Side chains at the interface of a nanobody and a DUF440 family protein

The target is a DUF440 family protein, or possibly one domain of it. The site considered here consists mostly of beta strands and their adjoining loops.

Target sequence: MSVNIDLAFTVTDVADEAQALDIVRALEELLREENILPQVSLGVARDDDGAYFVSGESDFPLGISRFYLWRPHFEGLFAMTVEEVAADAKPKIDWGYPDEEY

The binder is a nanobody (VHH) of 123 residues, starting from this sequence: EVQLVESGGGLVKPGGSLRLSCAASGFTYRIKTMAWFRQAPGKEREFVSAIFSRIKELYADSVKGRFTISRDNAKNSLYLQMNSLRAEDTAVYYCAAASTVWGSLAEEDFGVWGQGTLVTVSS

This is the structural model for those sequences.
Amino acid sequence: MSVNIDLAFTVTDVADEAQALDIVRALEELLREENILPQVSLGVARDDDGAYFVSGESDFPLGISRFYLWRPHFEGLFAMTVEEVAADAKPKIDWGYPDEEY
Amino acid sequence: EVQLVESGGGLVKPGGSLRLSCAASGFTYRIKTMAWFRQAPGKEREFVSAIFSRIKELYADSVKGRFTISRDNAKNSLYLQMNSLRAEDTAVYYCAAASTVWGSLAEEDFGVWGQGTLVTVSS
């Protein structure tokens, strides 16, 4: 049985635009491997101090089979993916549960 | 196909508080970034606050520590809690939205705008 979920994430403490783009590329590959890339938008943004960060969000609720087994797997891969490209960057994921947010 | 409607503006004394709301309708799941801008009489519209991916909150230096942005995706609403209001906060406040999770804090990156709500801070 699938669970409808909202995915949002940021990666902060990124050194420069080139590193931000490398993180985007690596995360796109992760999202592709997990078969959700077409449903997720991501890219490089700048904060109010001009520092670069990566921002991403699902375009609509994702239907994930066995979500509670998948979630820790995905979170681990996400963190590893970011660390391999940018050891000092700070990834953050926020999960939304639209079926439960009444 | 997205519409934004602001509310909550009004007259308030210096040091007071006010909470602005922005209701989004239409294809709201296409909204990725939401922001508040403001325009004081005789000035250009300026950035106030933005929220990326429900996680990253950004604030102009002039409002940092006094204003808090928040978003309720279930209600398709954006809020701005304004505390410790000053006369220089007097402006028309606009809600804005973009369909991307990237970009800058520039007006041109936001494709959808509300009509604005007037906030007057006066003794």

All structures and binding outcomes here are computed, and none has been tested by experiment. Residues are numbered sequentially along each chain, not by an antibody scheme. Each variant is built on the running best, initially the starting design, and compared with it.

Would leaving K56Y with L105F out of the panel mean missing a better binder? No, predicted binding declines. The mutations put aromatic rings in place of a CDR2 lysine and a CDR3 leucine. Neither this variant nor the starting design can be placed reliably on the target, so contacts cannot explain the decline, and neither mutation can be singled out.

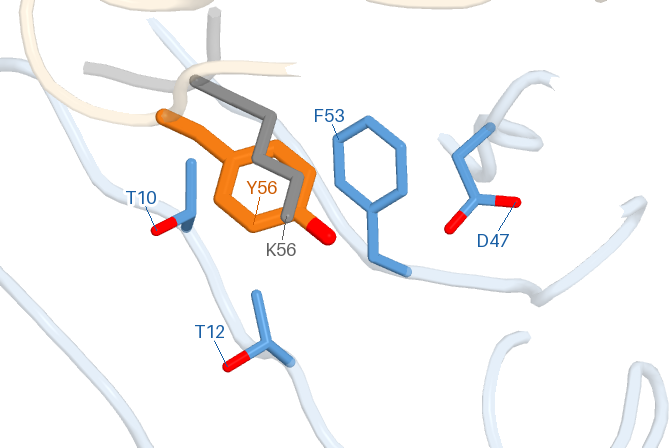
K56Y is shown with the old side chain in gray, the new one in orange, and target Thr10, Thr12, Asp47 and Phe53 in blue. Here and below, any dashes link polar atoms that lie close in one sampled model; some don't hold up in repeat predictions, and the text doesn't count them.

Does L58H with V101Q compromise recognition of the target? Yes, modeled recognition suffers. Hydrophobic side chains in CDR2 and CDR3 become more polar. Polar groups generally cost more to bury, but without a dependable complex we cannot tell whether that matters here.

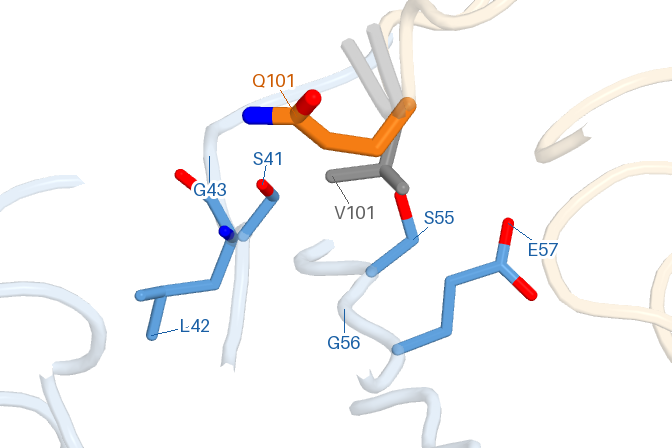
V101Q is shown with target Ser41 to Gly43 and Ser55 to Glu57.

Does L105R make this nanobody a better binder? No, it is predicted to be a worse one. A long, positively charged arginine replaces the CDR3 leucine. The binder's placement stays uncertain, leaving the cause open.

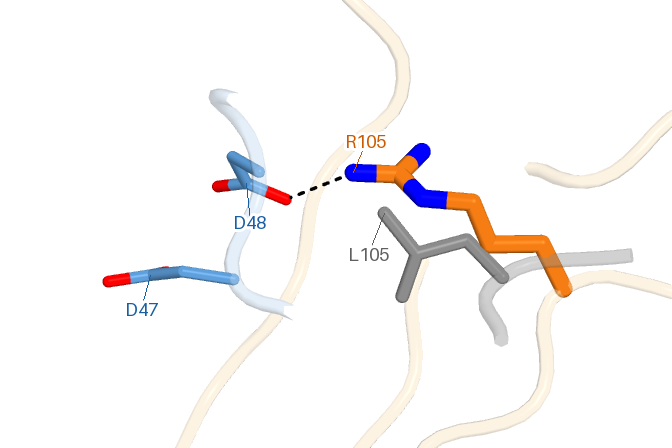
L105R is shown with target Asp47 and Asp48.

Should I55M be considered a gain-of-binding variant? No, its computed effect is about neutral. Methionine keeps this CDR2 position hydrophobic while trading a branched side chain for a flexible one. No trustworthy interface emerges, and Ile55 stays.

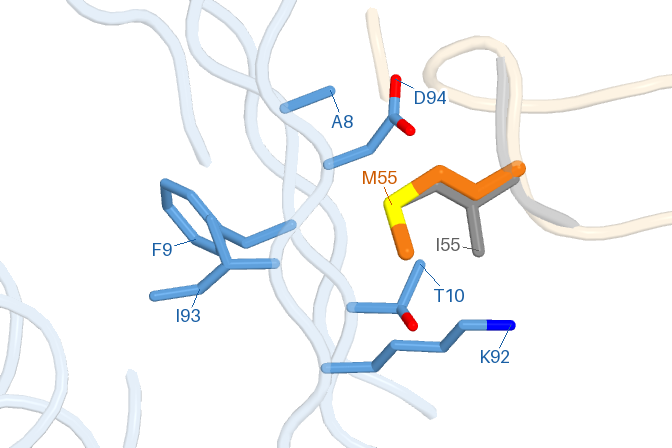
I55M is shown with target Ala8 to Thr10 and Lys92 to Asp94.

Would S53V strengthen the binder's grip? No, predicted binding stays roughly where it was. Valine removes a hydroxyl from CDR2 and adds nonpolar bulk, but contacts cannot be assigned for either version. The running best keeps Ser53.

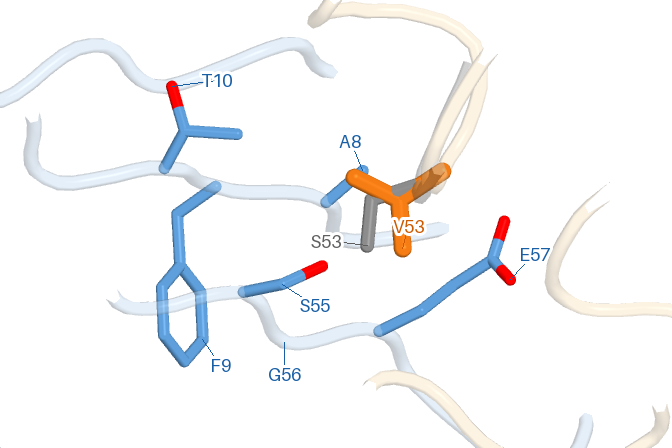
S53V is shown with target Ala8 to Thr10 and Ser55 to Glu57.

In your opinion, does K56I push affinity up or down? Down, according to the prediction. This CDR2 position loses its charge and gains a side chain that branches next to the backbone. Both tested replacements so far have come with a decline, though the unsettled structures do not say why.

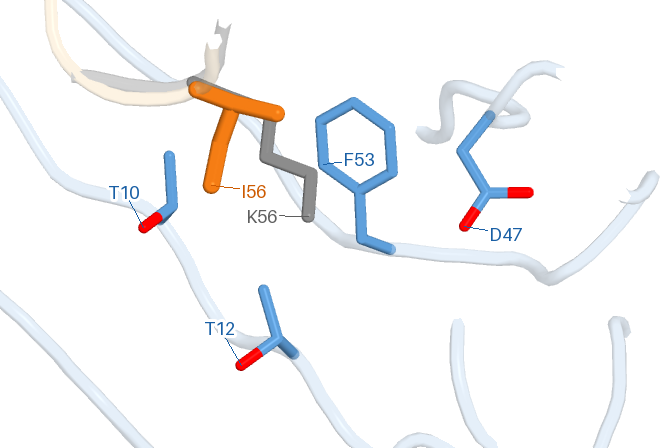
K56I is shown with target Thr10, Thr12, Asp47 and Phe53.

Would dropping V101A mean overlooking a better binder? No, it is expected to bind about the same. Trimming this CDR3 valine to a methyl side chain leaves the binding mode undefined, so making room here appears insufficient on its own.

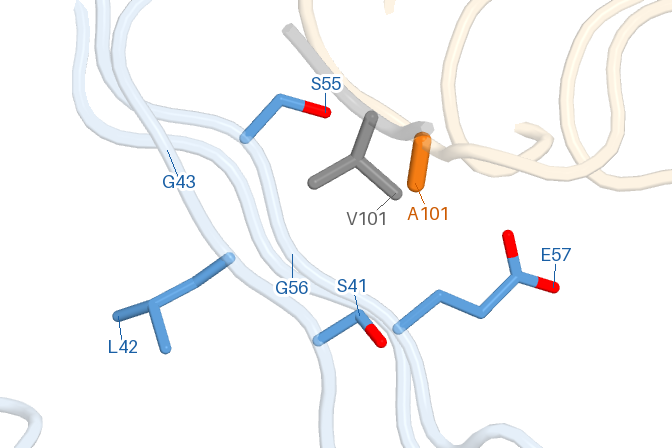
V101A is shown with target Ser41 to Gly43 and Ser55 to Glu57.

Does L58R impair recognition of the target? Yes, predicted recognition is poorer. A nonpolar CDR2 side chain becomes charged, echoing the shift toward polarity in the earlier pair containing L58H. There are no reliable contacts to interpret, and the starting design remains the running best.

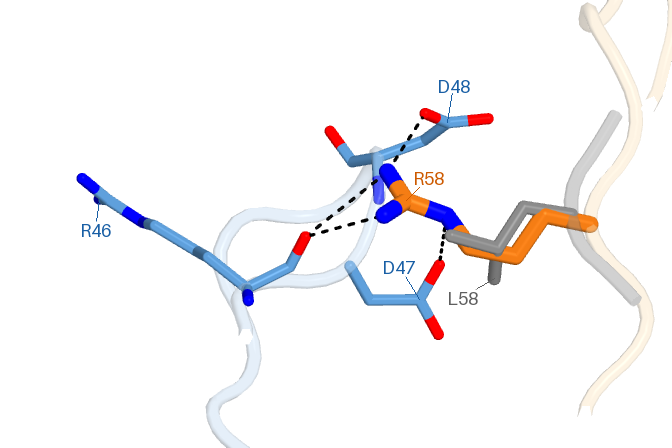
L58R is shown with target Arg46, Asp47 and Asp48.

Does V101P make for a better binder? Yes, a far better one by prediction, and it becomes the running best. The nanobody now takes a well-defined position on the target. Its Pro101, in CDR3, rests against the target's strand residues Ser41, Ser55, Gly56 and Glu57, and its backbone forms a hydrogen bond to Ser55. Proline's ring restricts the backbone, so it may hold CDR3 in a shape that suits this surface. That would explain why valine and alanine, also small and nonpolar, do not achieve the same.

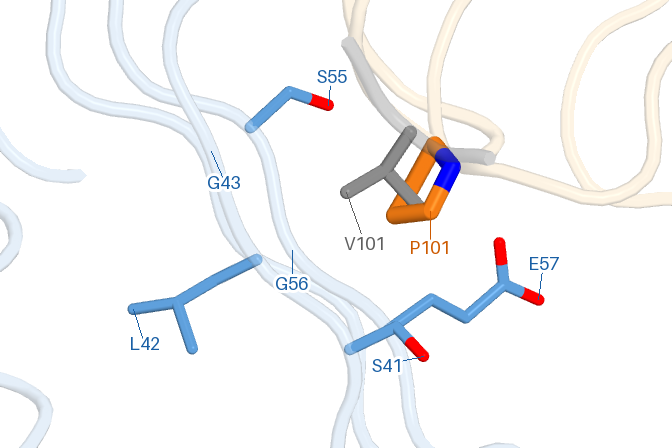
V101P is shown with target Ser41 to Gly43 and Ser55 to Glu57.

Should P101H count as a gain-of-binding variant? No, it brings a large loss of predicted binding. The proline's fit against target Ser41 and Ser55 to Glu57 gives way to an uncertain complex. Histidine is bulkier and lacks proline's backbone constraint, and either difference could contribute.

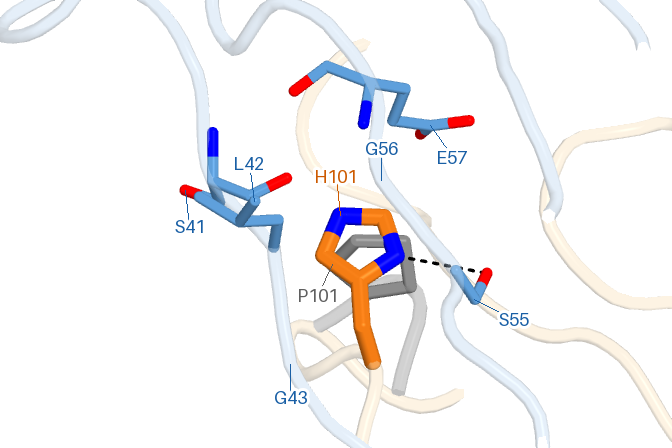
P101H is shown with target Ser41 to Gly43 and Ser55 to Glu57.

Would S53Q with P101S tighten the hold on the target? No, the modeled hold is much weaker. In the running best, binder Ser53 forms a hydrogen bond to the backbone of target Gly56, a residue that binder Pro101 also touches. Lengthening the serine and removing the proline ring leaves no dependable placement. The result fits a need for proline, though the pair does not isolate either mutation.

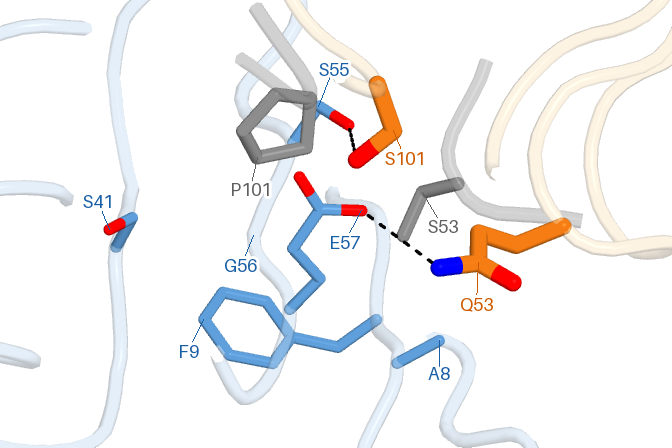
P101S and S53Q are shown with target Ala8, Phe9, Ser41 and Ser55 to Glu57.

Which way do you think Y59N moves affinity? Neither way, the prediction suggests. The CDR2 tyrosine only grazes Asp48 in a target loop, as does the smaller asparagine. The ring probably contributes little to this interface, and the running best keeps Tyr59.

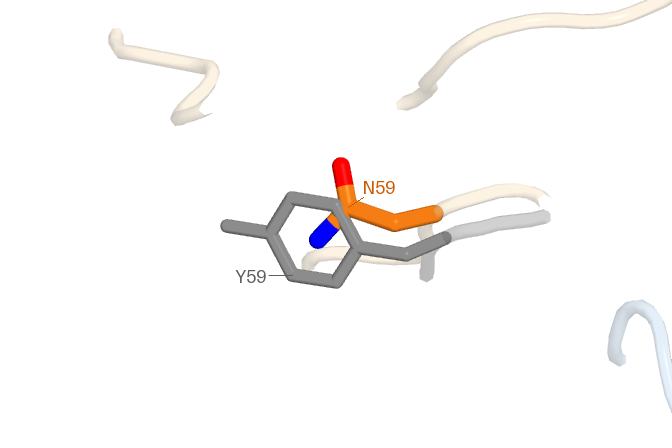
Y59N is shown with no target residue close enough to be drawn.

Would setting G103E aside cost us a better binder? No, computed binding falls steeply. Gly103 in CDR3 makes backbone-to-backbone hydrogen bonds with target Val44 and Arg46, much as neighboring beta strands pair. With glutamate, the complex is no longer well defined. Glycine has no side chain and can adopt unusual backbone angles, which may be what allows this close approach.

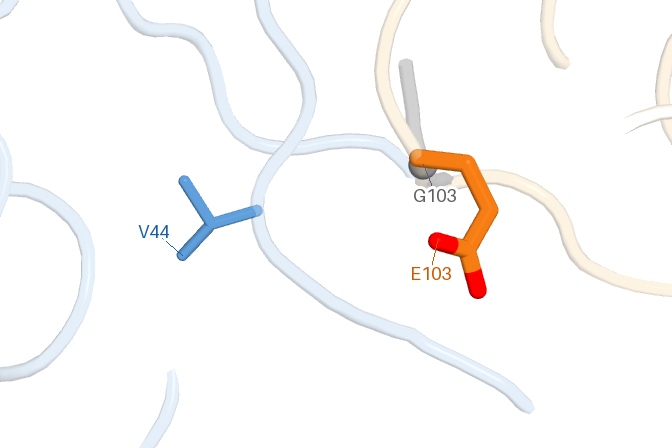
G103E is shown with target Val44.

Does S53R compromise recognition? Yes, severely, as modeled. The short binder serine bonds to the backbone of target Gly56, whereas the arginine variant has no reliable binding mode. Limited room is a plausible reason, consistent with the pair containing S53Q. The neutral S53V result says little about this, since it came from a design with no defined interface to lose.

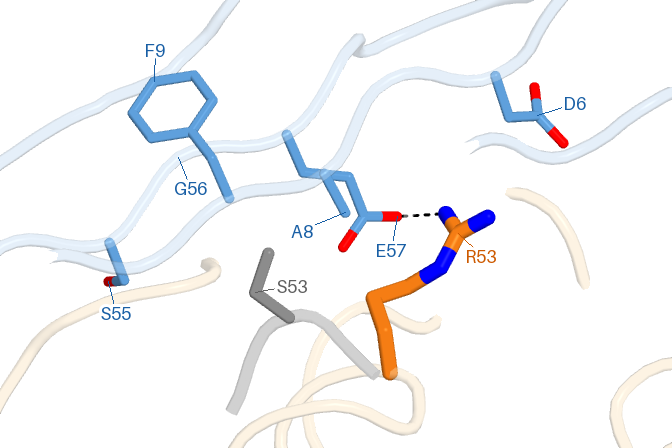
S53R is shown with target Asp6, Ala8, Phe9 and Ser55 to Glu57.

Does K56L with L105V make this a better binder? Yes, predicted binding improves, and both mutations join V101P in the running best. Binder Leu56 lies against target Thr12 and Phe53, as the lysine did, and may suit that partly nonpolar patch because it brings no charge to bury. Binder Val105 keeps the leucine's contact with target Asp48 but no longer reaches Asp47. A salt bridge from binder Lys64 to target Asp48 also disappears.

Neither mutation can take the credit alone. Nor is hydrophobicity at position 56 a complete explanation, since K56I fared worse in the starting design. Side-chain shape or the presence of Pro101 may matter.

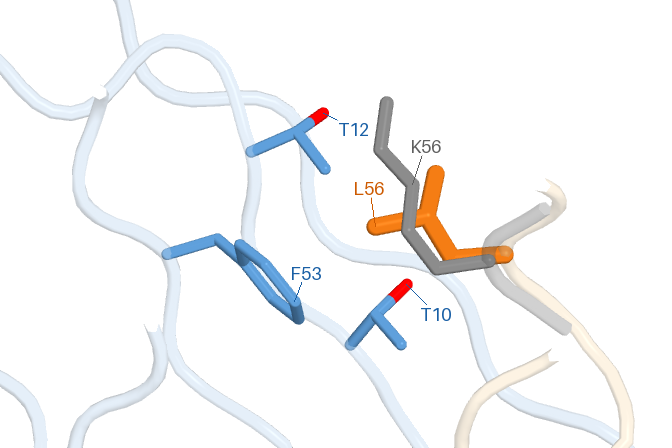
K56L is shown with target Thr10, Thr12 and Phe53.

Should W102S be called a gain-of-binding variant? No, it is predicted to be about neutral. The CDR3 tryptophan lies against target Leu42 and Gly43, while serine touches only Gly43. Elsewhere, binder Lys32 gains a salt bridge to target Asp59, and binder Pro101 gains contact with target Leu42 while losing Glu57. These shifts may offset one another, and the large ring seems dispensable. The mutation is not carried forward.

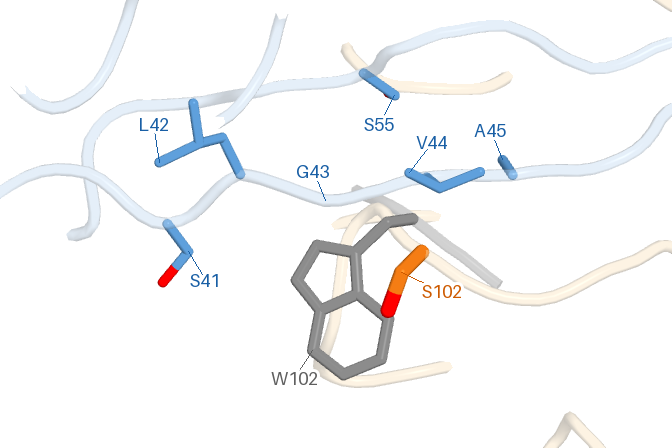
W102S is shown with target Ser41 to Ala45 and Ser55.

Would R54I strengthen the grip on the target? No, the predicted grip weakens greatly. Arg54 in CDR2 forms a salt bridge with Asp94 on a target strand. Isoleucine has neither the charge nor the reach for that, and the variant cannot be placed with confidence. The charge pair probably helps anchor the loop.

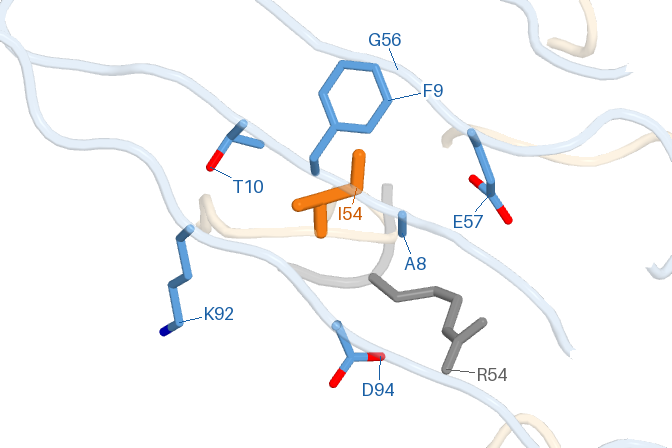
R54I, laid onto the earlier design's pose, is shown with target Ala8 to Thr10, Gly56, Glu57, Lys92 and Asp94.

Would you expect F52W with G103A to send affinity up or down? Far down, by prediction. Phe52 in CDR2 sits against target Ala45 and Phe53, while Gly103 in CDR3 pairs with the backbone of target Val44 and Arg46. Enlarging both binder residues leaves the complex unresolved, perhaps by crowding the same target strand. This agrees with G103E, but the damage cannot be divided between the two mutations.

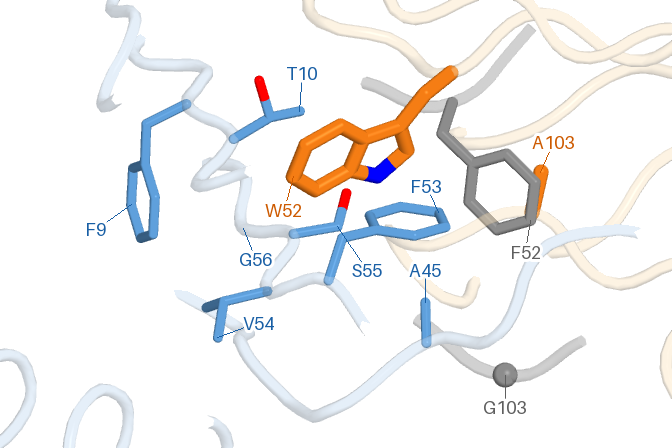
F52W and G103A, laid onto the earlier design's pose, are shown with target Phe9, Thr10, Ala45 and Phe53 to Gly56.

Would omitting W102F mean missing a better binder? Yes, it is predicted to bind better and becomes the running best. In CDR3, phenylalanine keeps the tryptophan's contacts with target Leu42 and Gly43 and adds Ser41. Binder Lys32 also gains a hydrogen bond to the backbone of target Asp59. Since serine brought no improvement, shrinking the residue is not enough. A single ring may fit this strand better than tryptophan while covering more of it than serine.

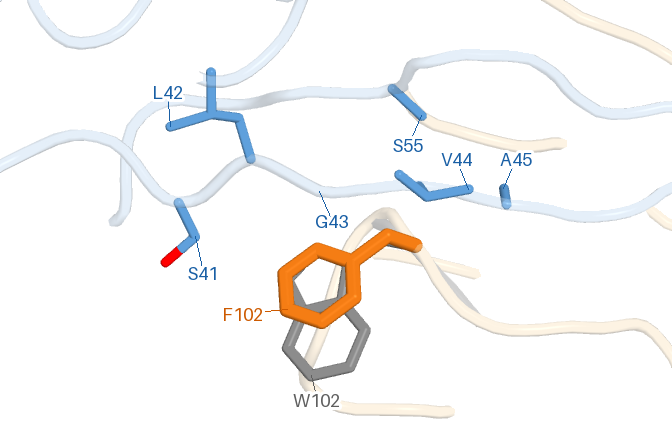
W102F is shown with target Ser41 to Ala45 and Ser55.

The best design overall carries K56L, V101P, W102F and L105V. It is predicted to bind far better than the starting design, with a confidently modeled interface.

Its sequence is: EVQLVESGGGLVKPGGSLRLSCAASGFTYRIKTMAWFRQAPGKEREFVSAIFSRILELYADSVKGRFTISRDNAKNSLYLQMNSLRAEDTAVYYCAAASTPFGSVAEEDFGVWGQGTLVTVSS

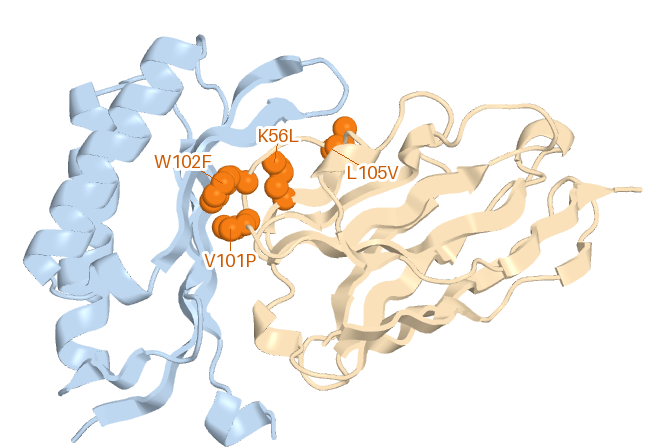
The whole final complex is shown with the target in pale blue, the binder in pale orange, and the side chains that differ from the start as orange spheres.

Against this target, the predictions favor a CDR3 that fits closely along the strands. Proline at binder position 101 has the strongest support, probably because it combines compact packing with a constrained backbone. Phenylalanine is the best of the residues tried at 102, covering target Ser41 to Gly43, and glycine at 103 allows backbone pairing with target Val44 and Arg46.

In CDR2, they favor a small hydrogen-bonding serine at 53, beside target Ser55 and Gly56, and arginine at 54, which in the final model forms salt bridges with target Asp6 and Asp94. Nonpolar binder residues flank these two: Phe52, Leu56 and Leu58 gather around target Phe53, while Ile55 spans target Ala8 to Thr10 and Lys92 to Asp94. Binder Leu56 and Val105 are supported only as a pair. In CDR1, Tyr29 meets target Phe60 and Pro61, and Lys32 meets target Glu57 to Asp59, though neither binder position was varied.

The predictions argue against replacing the binder's Pro101, adding a side chain at 103, putting a long residue at 53, or giving up the arginine at 54. Positive charge also seems to need precise placement. Binder positions 58 and 105 end up beside target aspartates, yet arginine at either lowered predicted binding in the starting design, and the best design has aliphatic side chains at both.